The target is a DUF1877 domain-containing protein from Moraxella.

Target sequence: MGMYASYYAIDDSQAKEYKALLSNNDDDSVEEFFENLEELDDNIDDEDFANLDKLWDGLHFLLTGFASYDDEDEVKTPEQIALYQGFFGTDALSDEGVYLLDADNVANVVNALNKVDIDKLIKQADFTKFEEADIYPSIWDDEDECDEIGEELAEYFEKFKRFYQNVLKNNRSVLIVIC

Starting nanobody: EVQLQASGGGLVQAGGSLRLSCAASGRTSRVFQMAWFRQAPGKEREFVTAILLYNGHASYTDSVKGRFTISRDNAKNTVYLEMNSLKPEDTAVYYCATPRGFPPGFRKKPEEYKYWGQGTQVTVSS

Structure prediction before any mutation:
């Protein structure tokens, strides 16, 4: 069993609906949300959806250089902040790993993603640092798999970037589910 | 739906050690973070430490860094708190707790936690 990250392009009415549903933060509202999410999954166009599988934590660390759980006082650059918000949003909607990124913040994410040279980052990556930082899912110390992991990260990056470019083009928000 | 059982408290001399445990039962598939809080008489409940169960990474309040160690046993759905070099200031009721959901960062405020164990008393005499 693993923890998967899913990203959904949604409009303002959907965002308002999910915020209202999850505002009580009780088991029934959360269950209803996930039932509604199944319908969204069934009907969403491929271009309005991205799945980072279990590699969400690794891709974030690769792009930003800091762990998602980082509670240090280090100053982050605007690009690091924008990238973090692309993975984890600006608002937590529930304790069940549901987050939102408002449409107003999407341009900053796209601008940061467009500056990334993914092939260079993969080539220069030191996966022992991923292991040292406890990056999920603890696959980073397997020397036999390094090239394949790098290829997967590059593939997920390109999907993630294309997703966000489409979100910006359509002036939408992003619903983020990590569970 | 999640039940937390804390144990291991007691009376100890300053400089001594104790080990607390917190076992989770019920719908444990939603337990991604476990934390210890403590409450001294006349004070508010305060954050002590937490561990992320999916990667084992831990966070500590400054006053316990280097003295306390949190660890996990995922097979038993249990976390442990090893408390060393105990001081009279560590005297409190200790509570384990878990928020519902998956956090990308640590939750450190009591109001962010939904499930709480019963407290276990730790008393450190001088």
């Amino acid at each position: 069993m693993g923890m998967y990250a899913s990203y959904y392009a949604i409009d303002d009415s959907q965002a308002k609906e999910y915020k209202a549903l999850l505002s009580n933060n009780d088991d029934d509202s959360v269950e209803e949300f996930f039932e509604n999410l199944e319908e969204l999954d069934d009907n969403i166009d491929d271009e309005d959806f991205a799945n980072l599988d279990k590699l969400w934590d690794g891709l974030h660390f690769l792009l930003t250089g800091f762990a998602s759980y980082d509670d240090e006082d280090e100053v982050k650059t605007p690009e690091q902040i924008a990238l973090y918000q692309g993975f984890f949003g600006t608002d937590a909607l529930s304790d069940e790993g549901v987050y939102l990124l408002d449409a107003d913040n999407v341009a900053n994410v796209v601008n940061a993603l467009n500056k990334v040279d993914i092939d260079k980052l993969i080539k220069q990556a030191d996966f022992t640092k991923f292991e040292e930082a406890d990056i999920y899912p603890s696959i980073w110390d397997d020397e036999d798999e390094c090239d394949e992991i790098g290829e997967e990260l590059a593939e997920y990056f390109e999907k993630f970037k294309r997703f966000y470019q489409n979100v910006l083009k359509n002036n939408r928000s992003v619903l983020i589910v990590i569970c | 739906e999640v039940q937390l059982q804390a144990s291991g408290g007691g009376l100890v001399q300053a400089g001594g050690s104790l080990r607390l445990s917190c076992a989770a039962s019920g719908r444990t598939s939603r337990v991604f973070q476990m934390a210890w809080f403590r409450q001294a008489p006349g004070k508010e409940r305060e954050f002590v430490t937490a561990i992320l169960l999916y990667n084992g990474h831990a966070s500590y309040t400054d006053s316990v860094k280097g003295r306390f160690t949190i660890s996990r046993d995922n097979a038993k759905n249990t976390v442990y708190l090893e408390m060393n070099s105990l001081k009279p200031e560590d005297t409190a009721v200790y509570y384990c707790a878990t928020p519902r959901g998956f956090p990308p960062g640590f939750r450190k405020k009591p109001e962010e936690y939904k499930y709480w164990g019963q407290g276990t008393q730790v008393t450190v005499s001088s």

The modelled site spans target loops, helices and strands, mixing nonpolar and aromatic residues (Met3, Trp56, Tyr69, Phe88, Tyr99) with acidic ones (Asp27, Asp95, Glu96, Asp134). All structures and binding effects here are computed, not measured. Numbering runs sequentially along each chain, and residues belong to the binder unless marked as the target's.

## Design 1

Q: The starting template has no reliable pose, so its contacts are unknown. How do Arg30 to Gly (CDR1) and Tyr54 to His (CDR2) affect recognition?

A: Predicted recognition suffers, and the template stays. No dependable pose emerges to explain why.

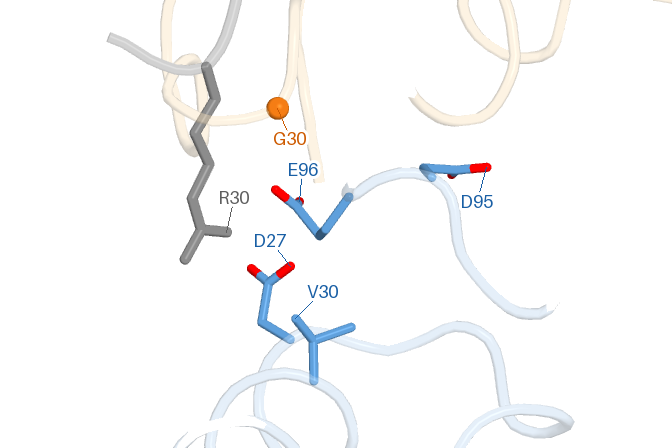
Arg30 to Gly near target Asp27 and Glu96, with the old side chain gray, the new residue orange and the target's residues blue. In every panel, a dashed line is a polar contact in that particular model; the text counts only contacts that most of the models share.

## Design 2

Q: Does the Ala58 to Thr variant (CDR2) retain less affinity than the template?

A: Yes, it is predicted to retain less and is dropped. The pose, and hence the cause, remains uncertain.

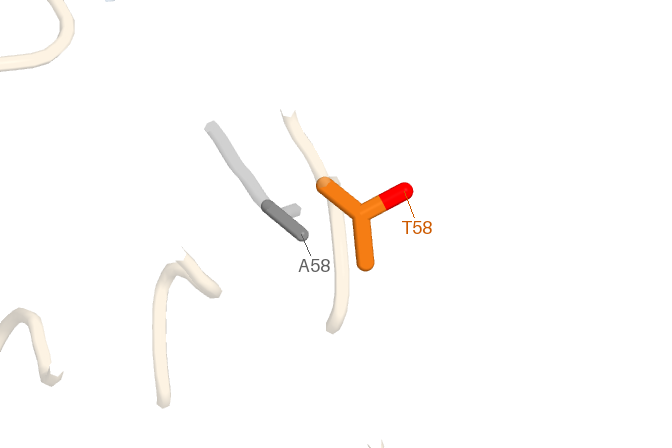
Ala58 to Thr, with no target residue close enough to draw.

## Design 3

Q: Could Arg30 to His, Asn55 to His (CDR2) and Phe102 to Leu (CDR3) cost the binder some grip?

A: Yes, the predicted grip loosens, still without an interpretable pose. The template stands.

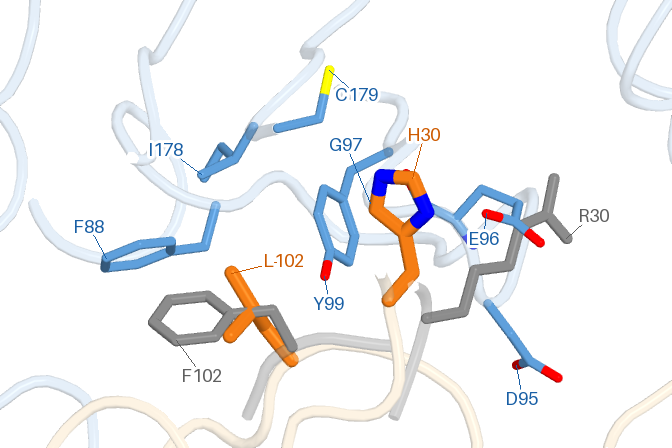
Phe102 to Leu and Arg30 to His, superimposed near target Phe88, Glu96 and Tyr99.

## Design 4

Q: Consider Ser29 to Phe (CDR1) with Phe106 to Pro (CDR3). Do they raise, lower or preserve binding?

A: They raise predicted binding, and this becomes the template. A credible pose appears, with Pro106 grazing target Tyr69 and Phe29 making no lasting contact. Proline may restrain CDR3 usefully, but neither substitution is tested alone.

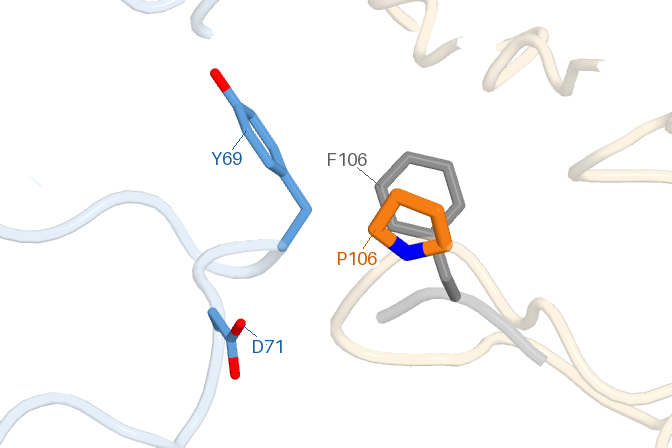
Phe106 to Pro near target Tyr69 and Asp71.

## Design 5

Q: In CDR1, Arg30 forms a salt bridge with target Glu96, and Phe32 rests against target Met3. Do Arg30 to Met and Phe32 to Leu weaken or strengthen binding?

A: They weaken predicted binding and are dropped. The pose becomes uncertain, perhaps because neutral methionine cannot replace the charge pair.

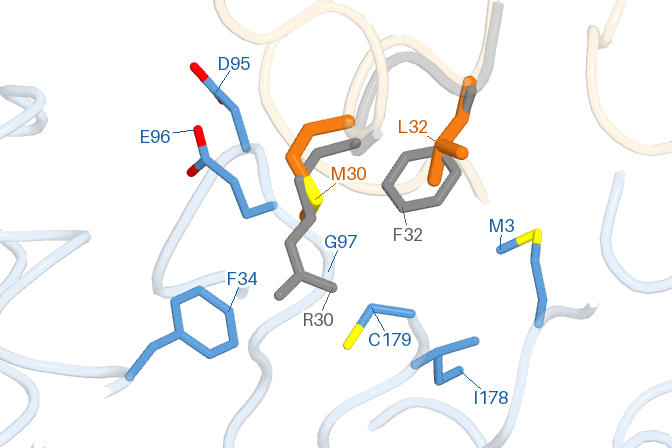
Arg30 to Met and Phe32 to Leu near target Met3 and Glu96.

## Design 6

Q: Phe32 contacts target Met3, while in CDR3 the Gly101 backbone hydrogen-bonds to target Asp95 and Pro104 meets target Tyr84. How do Phe32 to Tyr, Gly101 to Ser and Pro104 to Tyr affect recognition?

A: Predicted recognition is essentially unchanged, so the template stays. Ser101 only brushes target Ser94 and Asp95, and Arg30 loses its salt bridge. Both tyrosines keep their predecessors' partners, suggesting room for larger rings.

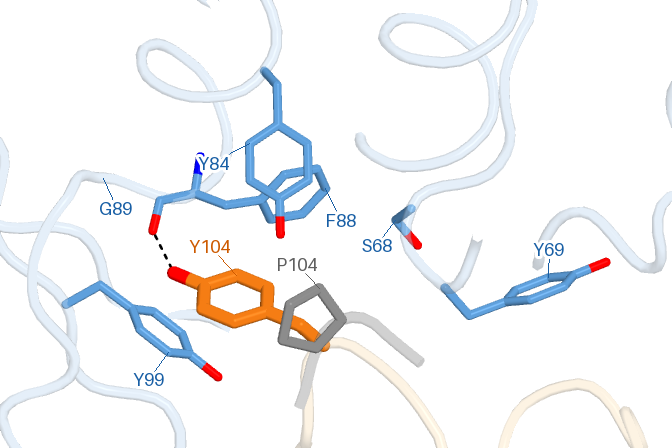
Pro104 to Tyr near target Tyr84 and Phe88.

## Design 7

Q: Leu52 (CDR2) contacts target Tyr69, Arg100 (CDR3) meets target Asp95, and Phe102 nestles among target Met3, Trp56, Tyr99 and Ile178. Do Leu52 to Arg, Arg100 to Asn and Phe102 to Trp leave less affinity?

A: Yes, far less is predicted, with no reliable pose, and the template stays. Tryptophan may crowd the nonpolar pocket, though either charge change could also matter.

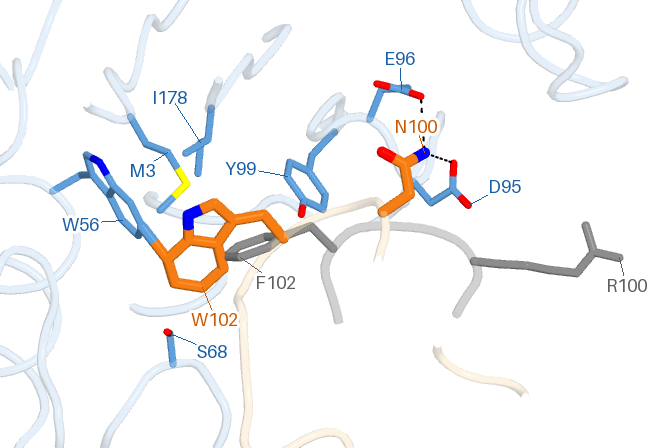
Phe102 to Trp and Arg100 to Asn near target Trp56, Asp95 and Tyr99.

## Design 8

Q: Pro99 (CDR3) has no consistent target contact. Could Pro99 to Ile cost some grip?

A: No, the predicted grip tightens, giving a new template. Ile99 has no regular partner either, but Arg100 gains a salt bridge with target Glu96, while a Gly101 backbone hydrogen bond to target Asp95 goes. Removing proline's constraint may let the loop resettle.

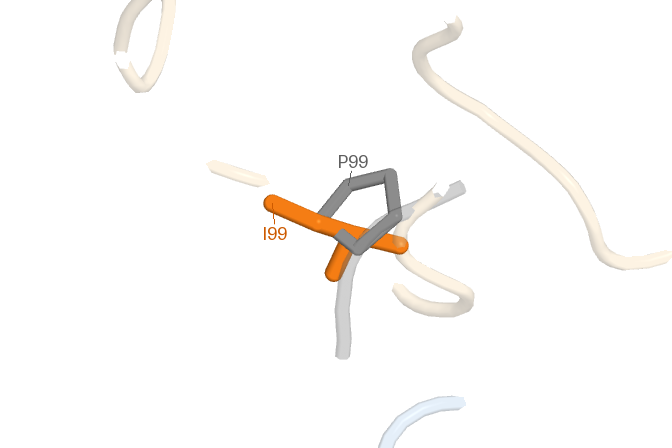
Pro99 to Ile, with no target residue close enough to draw.

## Design 9

Q: Leu52 lies against target Tyr69, and Phe102 against target Trp56, Phe88 and Tyr99. Consider Leu52 to Asp with Phe102 to Ala. Does binding rise, fall or hold?

A: Predicted binding falls sharply, no clear pose remains, and the pair is dropped. Alanine probably leaves a cavity, while aspartate is a poor partner for an aromatic face.

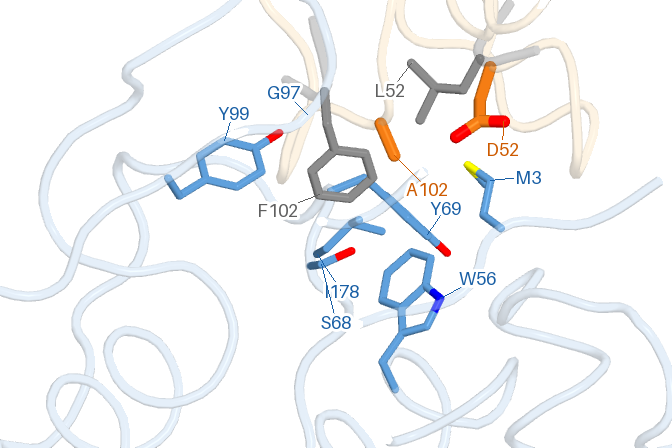
Phe102 to Ala and Leu52 to Asp near target Trp56, Tyr69 and Tyr99.

## Design 10

Q: Arg30 leans on target Glu96, and Asn55 hydrogen-bonds to the backbone of target Asp134. Do Arg30 to Leu and Asn55 to Ser weaken or strengthen binding?

A: They weaken it in the model, so the template stays. Leu30 keeps the contact but lacks a complementary charge, and Ser55 seems too short for the hydrogen bond. Framework Glu1 also approaches target Asp27, a possible repulsion.

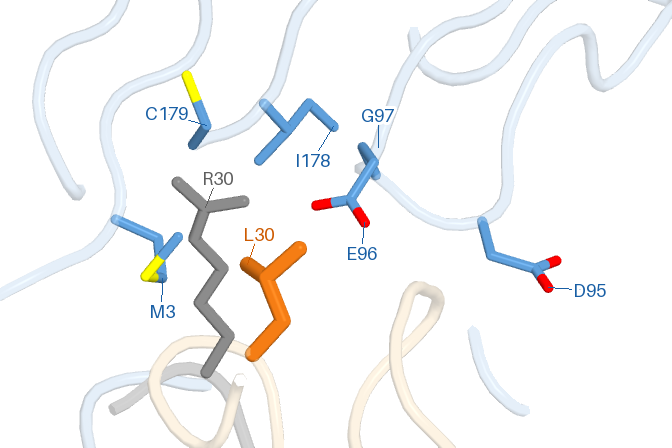
Arg30 to Leu, superimposed near target Met3 and Glu96.

## Design 11

Q: His57 (CDR2) touches target Tyr69 and hydrogen-bonds to target Asp134, Phe102 fills its pocket, and Lys114 (CDR3) salt-bridges target Asp95. How do His57 to Phe, Phe102 to Val and Lys114 to Tyr affect recognition?

A: Predicted recognition suffers greatly, the pose is unresolved, and the template stays. Losing two polar links and the pocket's ring together is a plausible cause.

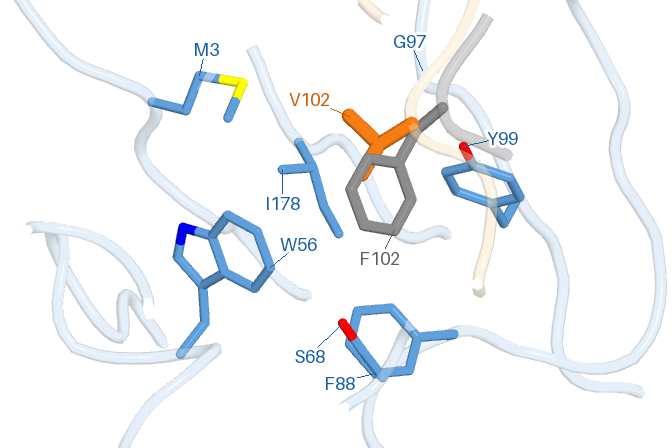
Phe102 to Val near target Trp56, Phe88 and Tyr99.

## Design 12

Q: Phe32 rests against target Met3. Does the Phe32 to Leu variant retain less affinity?

A: No, predicted affinity is about the same, and the template stays. Leu32 only skims that methionine, and Gly101 loses a backbone-to-backbone hydrogen bond with target Asp95, but Pro103 gains packing against target Tyr84 and Phe88. The ring seems dispensable, which points toward Arg30 to Met as the trouble in Design 5.

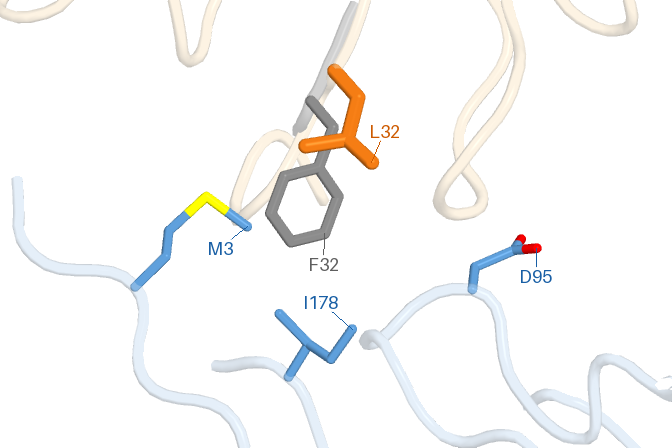
Phe32 to Leu near target Met3, Asp95 and Ile178.

## Design 13

Q: Arg30 contacts target Glu96, and Pro106 target Tyr69. Tyr54 lies among target Met3, Trp56 and Tyr136 and hydrogen-bonds to target Ser68. Could Arg30 to Lys, Tyr54 to Leu and Pro106 to Lys cost some grip?

A: Yes, the predicted grip loosens greatly, with no trustworthy pose, and all are dropped. Leucine lacks tyrosine's ring and hydroxyl, which may matter, though either lysine could contribute.

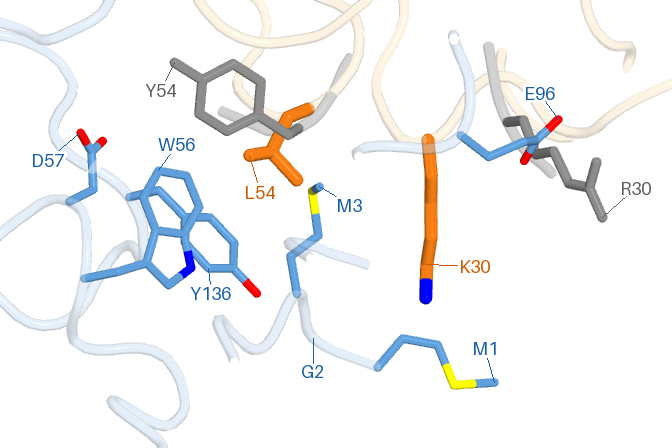
Tyr54 to Leu and Arg30 to Lys near target Met3, Glu96 and Tyr136.

## Design 14

Q: Arg30 still meets target Glu96, and Asn55 the backbone of target Asp134. Consider Arg30 to Lys with Asn55 to Phe. Do they raise, lower or preserve binding?

A: They lower predicted binding steeply and leave the pose uncertain, so the template stands. Phenylalanine's side chain cannot make that hydrogen bond, and lysine's charge may not replace arginine's broad guanidinium group.

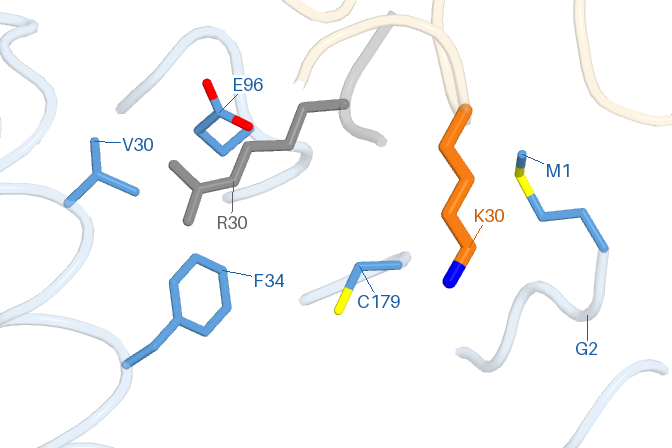
Arg30 to Lys, superimposed near target Met1 and Glu96.

## Design 15

Q: Val31 (CDR1) and Ala58 lack stable contacts, and Pro103 (CDR3) grazes target Tyr99. Do Val31 to Tyr, Ala58 to Thr and Pro103 to Ser weaken or strengthen binding?

A: They strengthen predicted binding and enter the template. Tyr31 reaches target Gly2 and Met3, while contacts at 58 and 103 are unchanged. Arg100 gains packing against target Glu96 and Pro104 against target Phe88. The added packing may outweigh Lys114 losing its salt bridge and Glu1 nearing target Asp27, though no substitution is isolated.

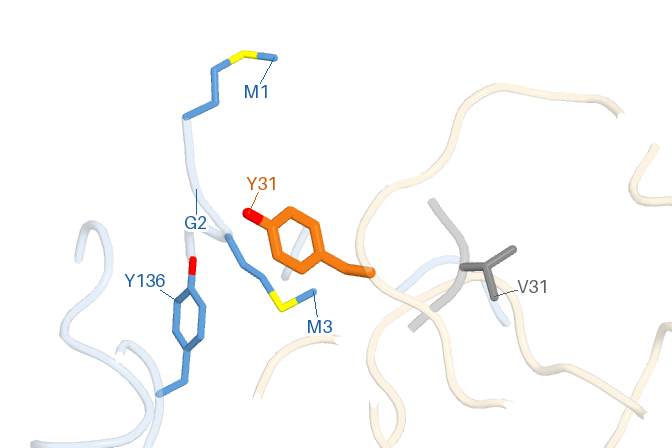
Val31 to Tyr, superimposed near target Gly2 and Met3.

## Design 16

Q: Gln33 (CDR1) has no regular partner, while Lys114 now salt-bridges target Asp27 and hydrogen-bonds to the backbone of target Asn25. How do Gln33 to Arg and Lys114 to His affect recognition?

A: Predicted recognition improves greatly, and both join the template. His114 hydrogen-bonds to target Asn25 and Asp95, although Tyr54 loses its bond to target Ser68. Histidine may fit neatly between those partners, while Arg33, without lasting contact, may attract the acidic surface from a distance.

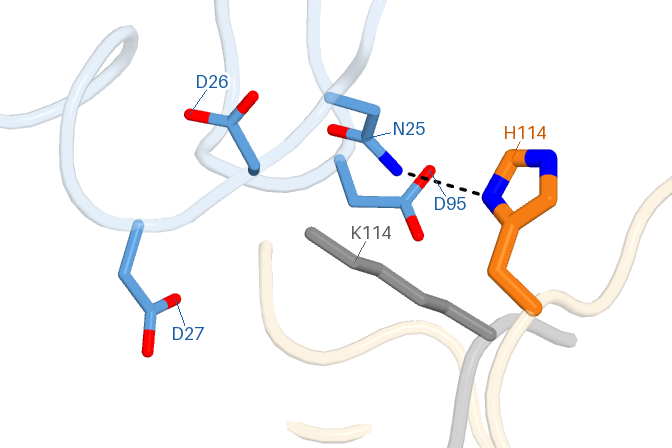
Lys114 to His near target Asn25, Asp27 and Asp95.

## Design 17

Q: Asn55 holds the backbone of target Asp134, and Tyr115 (CDR3) brushes target Asn25, Asp27 and Asp95. Do Asn55 to Arg and Tyr115 to Asp leave less affinity?

A: No, predicted affinity is about level, and the template stays. Arg55 salt-bridges target Glu131 and hydrogen-bonds to target Ile135 and Ser138. However, Asp115 makes no lasting contact, Phe102 loses target Met3, and His114 loses its bond to target Asn25. Gains and losses may cancel.

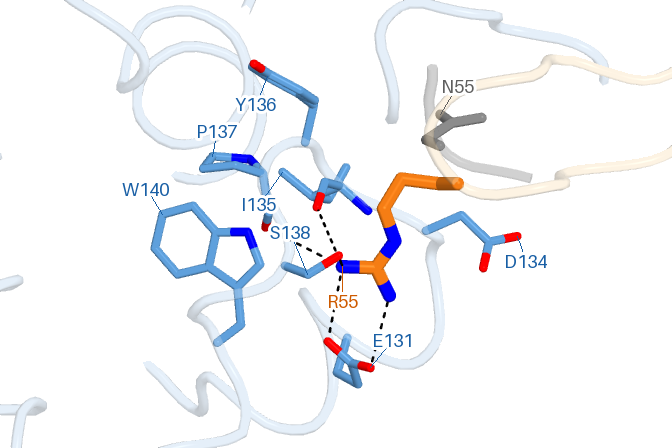
Asn55 to Arg near target Glu131, Asp134 and Ser138.

## What the predictions favor

Design 16 is the best overall, with a confidently modelled interface and far better predicted binding than the start. It carries Phe29, Tyr31, Arg33, Thr58, Ile99, Ser103, Pro106 and His114.

Final sequence: EVQLQASGGGLVQAGGSLRLSCAASGRTFRYFRMAWFRQAPGKEREFVTAILLYNGHTSYTDSVKGRFTISRDNAKNTVYLEMNSLKPEDTAVYYCATIRGFSPGPRKKPEEYHYWGQGTQVTVSS

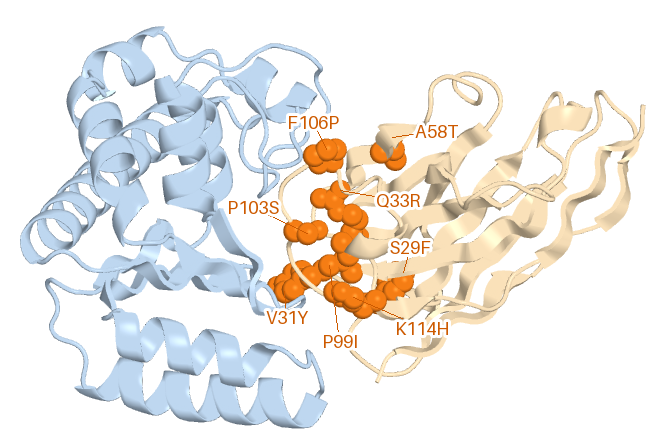
The final complex, with the target pale blue, the binder pale orange and side chains that differ from the start as orange spheres.

The predictions favor an aromatic and nonpolar centre. Phe102 sits among target Met3, Trp56, Phe88 and Ile178, and Pro104 lies against target Tyr84, Phe88 and Tyr99. Tyr31 and Tyr54 cover target Met3, and Leu52 meets target Tyr69.

Around this centre, they favor cations and hydrogen-bonding side chains facing the acidic residues: Arg27 and Arg100 for target Asp27, Arg100 also for target Glu96, His114 for target Asp95, and Asn55 and His57 for target Asp134. Position 99 does better with isoleucine than proline, while position 32 tolerates leucine or tyrosine.

They argue against replacing Phe102, Tyr54 or Arg30 (which ends up against target Met1), or placing a charge at 52. Every such design fares worse, though each carries other substitutions too.